# Design review: a nanobody against an Acidobacteriota HTH luxR-type protein

The target is the HTH luxR-type domain-containing protein from Acidobacteriota bacterium.

Target sequence: MQASRQLGHTSVGDGRGPKMGNTSRHIDLTPRERDVVRGVVAGWKNRQMAQEFGLTEQAVKNVLSNVYHKCHVRNRLELAMFAMRHHLVPD

Starting nanobody (VHH) sequence: EVQLVESGGGLVQAGGSLRLSCVASGITISGHLLAWYRQPPGNERDWVATIYEGSKIYADSVKGRFTVSRDNAKNTLYLQMNSLEPEDTATYYCWDLQTQIWGQGTLVTVSS

This is the structural model for those sequences.
Amino acid sequence: MQASRQLGHTSVGDGRGPKMGNTSRHIDLTPRERDVVRGVVAGWKNRQMAQEFGLTEQAVKNVLSNVYHKCHVRNRLELAMFAMRHHLVPD
Amino acid sequence: EVQLVESGGGLVQAGGSLRLSCVASGITISGHLLAWYRQPPGNERDWVATIYEGSKIYADSVKGRFTVSRDNAKNTLYLQMNSLEPEDTATYYCWDLQTQIWGQGTLVTVSS
Repeated sequence: MQASRQLGHTSVGDGRGPKMGNTSRHIDLTPRERDVVRGVVAGWKNRQMAQEFGLTEQAVKNVLSNVYHKCHVRNRLELAMFAMRHHLVPD
Repeated sequence: EVQLVESGGGLVQAGGSLRLSCVASGITISGHLLAWYRQPPGNERDWVATIYEGSKIYADSVKGRFTVSRDNAKNTLYLQMNSLEPEDTATYYCWDLQTQIWGQGTLVTVSS
């Protein structure tokens, strides 16, 4: 019999808090993807995000597509609500 | 028939405070994602703050000075603006994600 719940859980990291710090859903967003999500909740258009982040508009669209997939949302409106509800963009 | 109507704008000296209101009619805003934007004279419309359920986020330029809130019983979105600076001079608009409707705006002028 083993204490596998704790050992298998995170024996090394059991004393460490999660990097996200709260009960938000763990969506593995890259720093770029997080920037784009912030732009979405800020109501920025793709051109605005491209300009601000040093990307092309097509690159912004590609990042959004990946984020939609990761978050299981279908569009920009669903992403905005999902991101706010799950605190994907901390203050 | 759905309308958002901003009010509370005016002339204020730097360092002063104003509270803006956005009253909705034709819909109930409870559960909606709502935002404030502002358009400085001769410039593009800029995001200010967003509120959805219990979550609020702010543009860096207003964080710590502005507070967004809502009163569902009055069907109203608020923006409390403190420590106003001349750079805050703009027409302020509210926006509702679900209906994608904008208000007509209320002018805030901050004099030095």

All structures and binding effects described here are computed, and none has been tested by experiment.

## CDR2 and the target's C-terminal residues

Trial 1 makes Y58→H in the binder's CDR2 (numbering is sequential along each chain). The variant's affinity is estimated to be far higher than that of the starting design. Y58 forms a backbone hydrogen bond with target R38. H58 keeps it and also bonds to target D91 through both backbone and side chain, while binder I57 comes to rest against target R38. The compact, polar imidazole probably suits this acidic chain end better than the longer phenol. The variant becomes the parent, the best design so far and the basis for further substitutions.

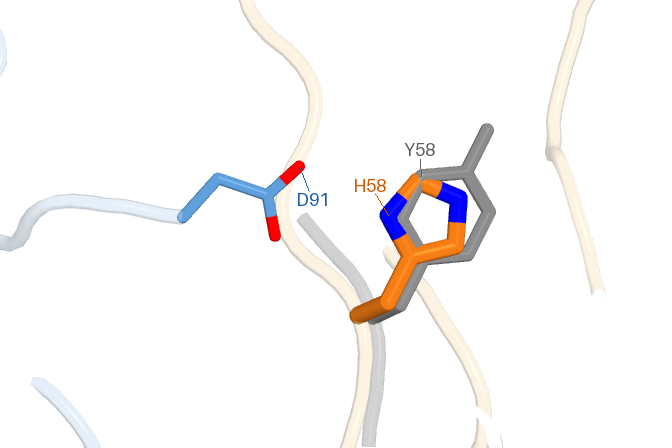
Y58→H, with the old side chain in gray, the new one in orange and target D91 in blue. Here and below, any dashes link polar atoms that lie close in one sampled model; the text counts only contacts that most of the models share.

Trial 2 tests H58→S. With serine installed, the nanobody is predicted to be an inferior binder to the parent. The hydrogen bonds to target R38 and D91 disappear, and S58 finds no lasting partner, although binder Y52 gains packing against target R85. Polarity alone seems insufficient here, perhaps because serine lacks histidine's reach. H58 stays.

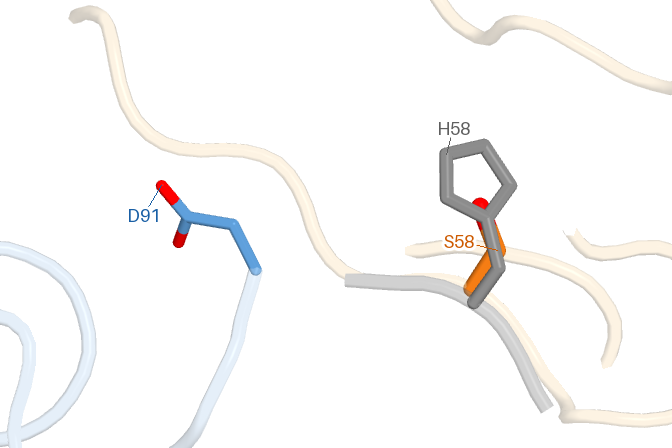
H58→S, shown with target D91.

Trial 3 introduces I57→R, which in the model seems strongly unfavorable to binding. In the parent, I57 lies against target R38, M84 and V89. The variant cannot be placed reliably on the target, so its contacts are unknown. A long, positively charged side chain is plausibly a poor match for a largely nonpolar site bordered by the target's own arginine. The parent keeps I57.

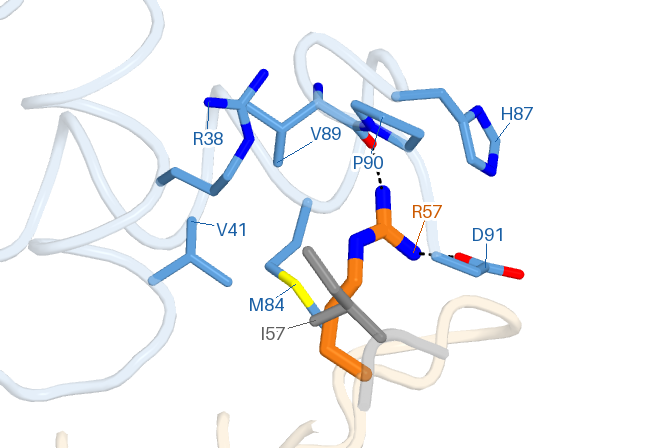
I57→R among target residues including R38, V41, M84 and V89.

## CDR2 against the target helix around M84

Trial 4 makes S55→Q, which in this model appears to leave the nanobody much worse at binding. S55 sits against target M84 and hydrogen-bonds to its backbone and to target H87. Q55 touches both residues and still bonds to H87, but loses the bond to the M84 backbone. Glutamine may be too long for a position so close to the target's main chain. S55 is retained.

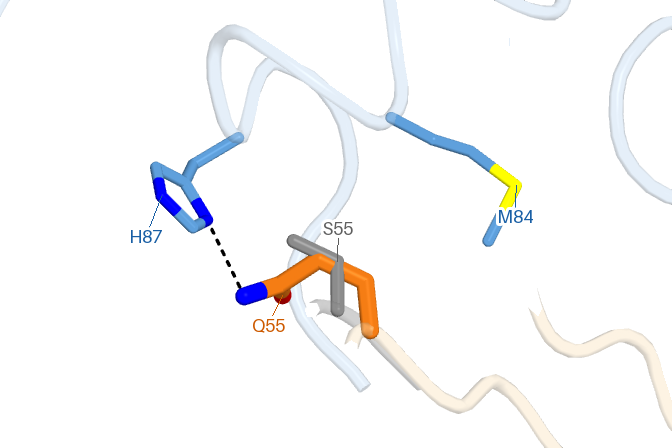
S55→Q beside target M84 and H87.

Trial 5 tests Y52→V, and the variant's affinity is estimated to be far lower than the parent's. The Y52 ring covers target M81 and M84, and the residue hydrogen-bonds to target R85. With valine, no dependable binding arrangement emerges. Methionines pack well against aromatic faces, and a short, branched side chain probably cannot supply the same surface. The substitution is dropped.

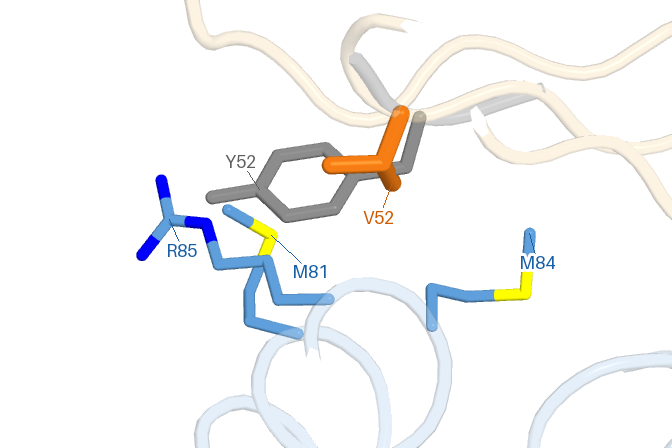
Y52→V with target M81, M84 and R85.

## CDR2 between target R38 and R85

Trial 6 installs A59→D, and the result is expected to be an inferior binder. A59 only grazes target R38, and D59 makes no consistent contact with the target, so the nearby arginine yields no salt bridge. The contacts do not explain the decline. The parent keeps A59.

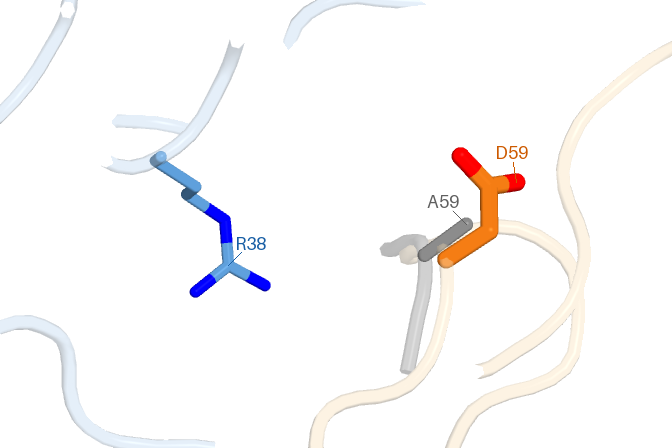
A59→D, shown with target R38.

Trial 7 places Y52→F in the parent, where it is predicted to be favorable to binding. F52 preserves the packing on target M81 and M84, and lies against target R85 where tyrosine makes a hydrogen bond. Elsewhere, binder L97 loses its packing on target L77. Read alongside the valine result, this suggests that the ring is what matters and the hydroxyl is dispensable, possibly because its bond does not repay the cost of shedding water. F52 joins H58 in the new parent.

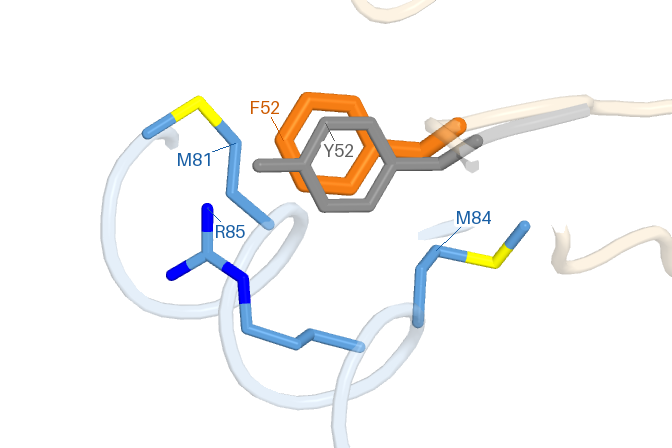
Y52→F beside target M81, M84 and R85.

Trial 8 makes I57→V, which in this model appears to leave the nanobody no better or worse at binding. In the current parent, I57 touches target R38, V41, M84, V89 and D91. V57 keeps only V41 and M84, but binder W47 gains contact with target R38, and binder T50 with target V41. Those gains may offset the loss, or isoleucine's outer contacts may contribute little. The parent is unchanged.

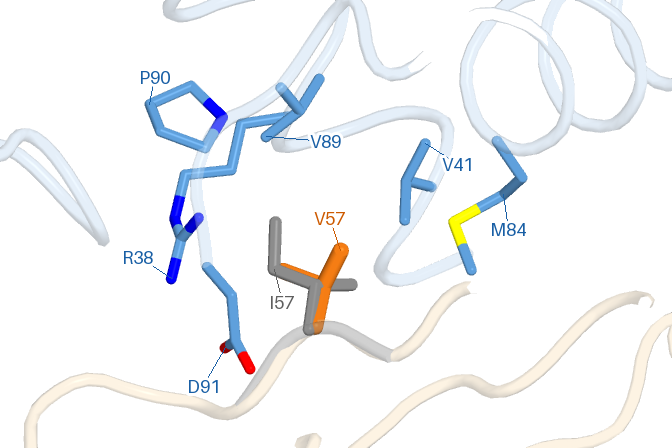
I57→V, with the old binder laid onto the new pose, near target R38, V41, M84, V89 and D91.

Trial 9 tests I57→A, whose affinity is estimated to be far below the parent's. Of isoleucine's partners, A57 reaches only target M84. Target R38 also loses its backbone hydrogen bond with binder H58 and its salt bridge with binder D60. Binder K63 no longer sits near the like charge of that arginine, and binder L97 regains target L77, but these changes evidently do not compensate. The position seems to need about valine's bulk to keep this side of the interface seated. I57 stays.

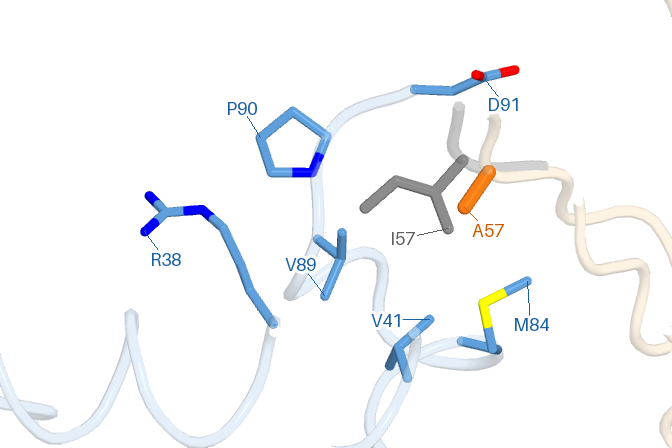
I57→A among target residues including R38, V41 and M84.

Trial 10 combines S55→A + I57→V. With both installed, the nanobody is predicted to be a roughly equivalent binder. A55 still touches target M84 but gives up serine's hydrogen bonds to the M84 backbone and to target H87. V57 keeps only M84 among isoleucine's partners. Binder T50 gains target V41, and binder L97 takes over from Q98 against target L77.

Since I57→V alone is also about neutral, the serine's bonds appear expendable, at least alongside V57. That makes bulk a likelier explanation than a lost bond for the glutamine result. The pair is not carried forward.

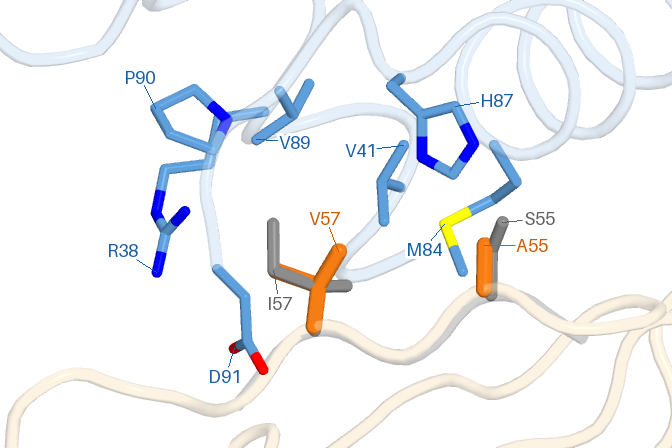
S55→A + I57→V with target residues including V41, M84, H87 and V89.

Trial 11 introduces F52→R, which the calculation finds strongly unfavorable to binding. F52 rests on target M81, M84 and R85, whereas the arginine variant has no trustworthy placement. The substitution removes the ring from the methionines and would bring a positive charge near target R85, and either could account for the loss. F52 is kept.

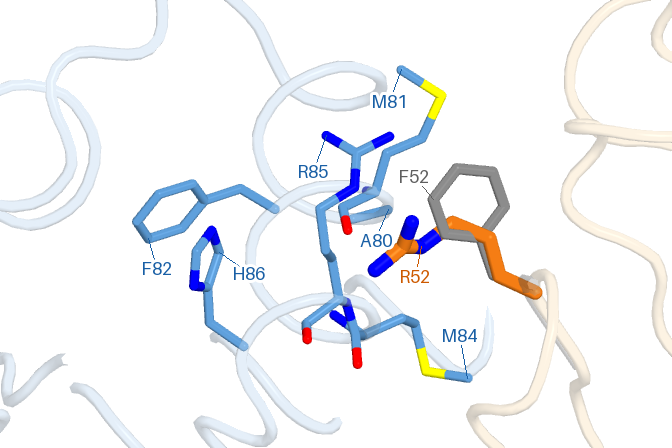
F52→R, with the variant laid onto the earlier design's pose, beside target residues including M81, M84 and R85.

## CDR3 and CDR2 around target G43, V41 and M84

Trial 12 makes I57→V + L97→F, which in this model appears to leave the nanobody better at binding. V57 behaves as in trial 8: its contacts narrow to target V41 and M84, while binder W47 and T50 pick up target R38 and V41, respectively. In CDR3, L97 only brushes target V41 and G43, whereas F97 settles against G43.

Because I57→V alone is about neutral in the same parent, the gain probably comes from F97, though it is never tested without V57. Glycine leaves its backbone accessible, offering a surface on which a flat ring can lie. Both substitutions enter the parent.

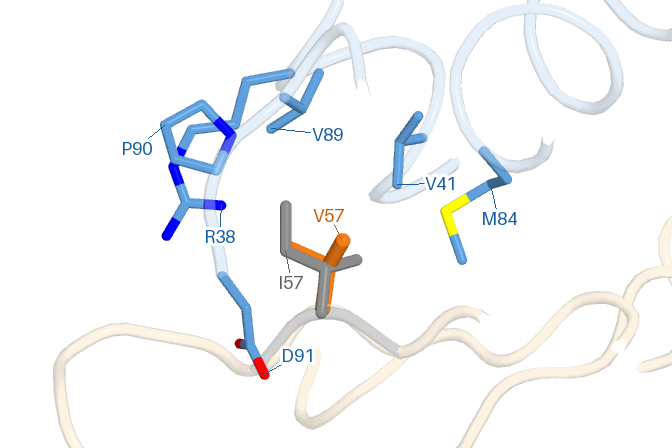
The I57→V substitution of trial 12, with target residues including R38, V41 and M84.

Trial 13 tests V57→E, and affinity is estimated to be far lower than the parent's. E57 keeps valine's contacts with target V41 and M84 and adds target V89, but its carboxylate lies near target D91. Binder H58 loses its backbone hydrogen bonds to target R38 and D91, and binder W47 parts from R38. Charge repulsion and partial burial of an acid probably outweigh the extra packing. V57 remains.

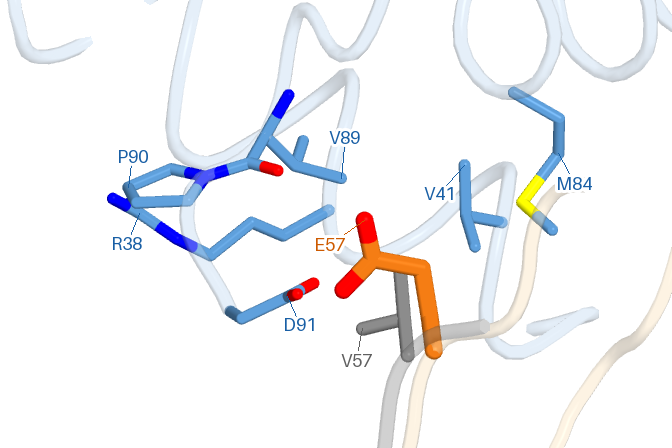
V57→E among target residues including V41, M84, V89 and D91.

Trial 14 installs S55→L, giving what is predicted to be an inferior binder. L55 lies against target M84 and R85 but cannot make serine's hydrogen bond to the M84 backbone. Binder L33 also shifts from target M81 to L77. Since alanine is tolerated without that bond and glutamine is not, crowding again seems the likelier cause. The parent keeps S55.

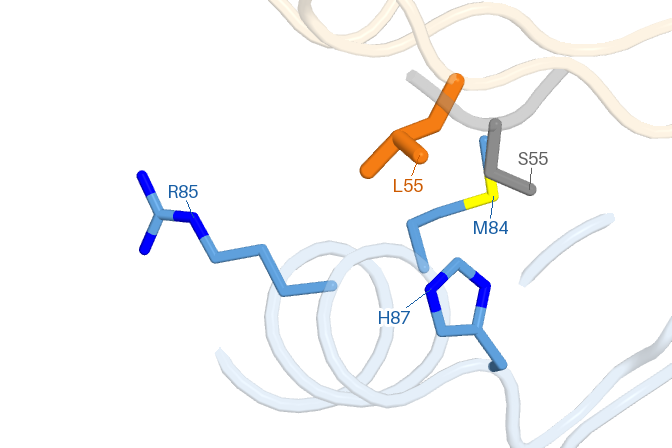
S55→L beside target M84, R85 and H87.

## CDR1 and CDR2 near target V40 and V41

Trial 15 combines L33→Y + K56→E, a pair that seems strongly unfavorable to binding in the model. In CDR1, L33 rests on target A80 and M81. Y33 instead hydrogen-bonds to the backbone of target V40 and contacts target L77, A80 and M84. In CDR2, K56 skims target M84 and D91, while E56 has only a glancing contact with target L77.

The whole nanobody sits differently, so the new contacts belong to another arrangement rather than adding to the parent's. The larger ring or the charge reversal could be responsible, and no variant separates them. Neither is kept.

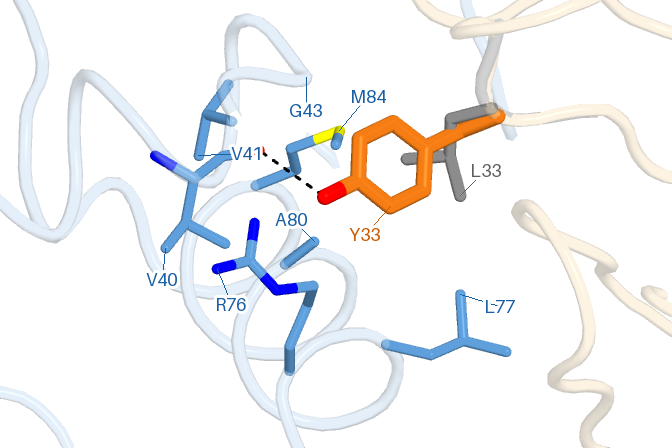
L33→Y, with the old binder laid onto the new pose, near target residues including V40, L77, A80 and M84.

Trial 16 makes T50→G in CDR2, which in this model appears to leave the nanobody much worse at binding. T50 hydrogen-bonds to the backbone of target V41 and fits against target V41 and M84, bridging two helices. The glycine variant yields no reliable complex. Removing the side chain presumably costs both the polar anchor and the packing, and may also loosen the binder's backbone. T50 stays.

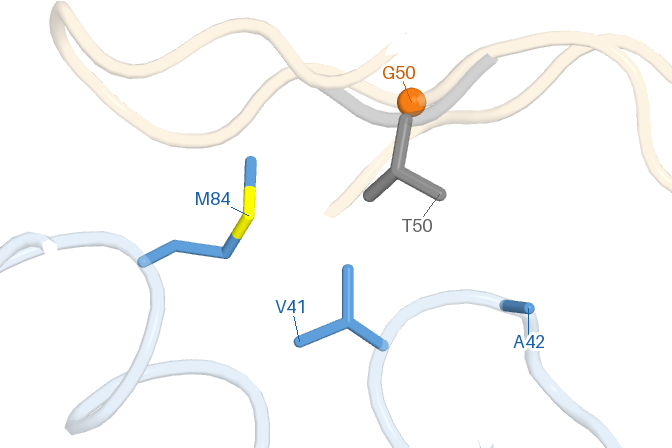
T50→G, with the variant laid onto the earlier design's pose, beside target V41, A42 and M84.

## The interface as a whole

The best design comes from trial 12 and carries Y52→F + I57→V + Y58→H + L97→F. It is predicted to bind far better than the starting nanobody, and its interface is modeled with confidence.

Final sequence: EVQLVESGGGLVQAGGSLRLSCVASGITISGHLLAWYRQPPGNERDWVATIFEGSKVHADSVKGRFTVSRDNAKNTLYLQMNSLEPEDTATYYCWDFQTQIWGQGTLVTVSS

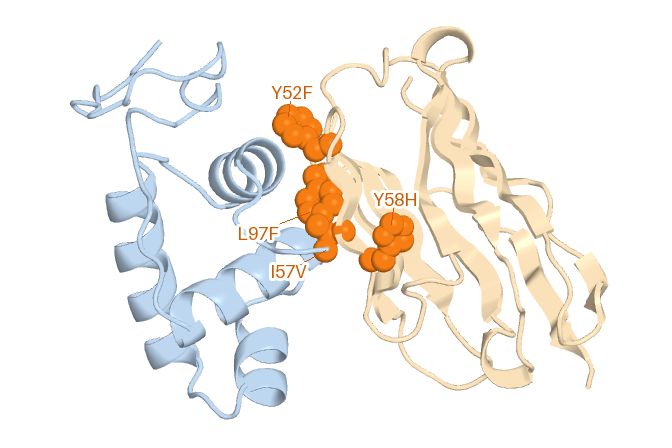
The whole final complex, with the target in pale blue, the binder in pale orange and the side chains that differ from the start as orange spheres.

The predictions favor a binder that covers the nonpolar surface of target V41, M81 and M84, mainly with CDR2. Binder position 52 does best with an aromatic ring, phenylalanine ahead of tyrosine. Position 57 suits a branched hydrophobic residue, either isoleucine or valine, and position 55 a small one, serine or (alongside V57) alanine. T50 supplies both packing and a hydrogen bond to the target backbone.

Around this core, the models favor binder H58 bonding to target D91 and, by inference, an aromatic residue at binder position 97 against target G43. They also retain salt bridges from binder E53 to target R85 and from binder D60 to target R38. Binder L33 contacts target A80 and M81, and framework residues Y37 and W47 meet target A42. None of these supporting residues is tested on its own.

The predictions argue against charge at binder position 57, arginine or valine at 52, long side chains at 55, serine at 58 and aspartate at 59. They also disfavor trimming position 57 to alanine or 50 to glycine, and the L33→Y + K56→E pair. Added contacts are not favored when they come with a like charge near target D91 or a shift in how the nanobody sits.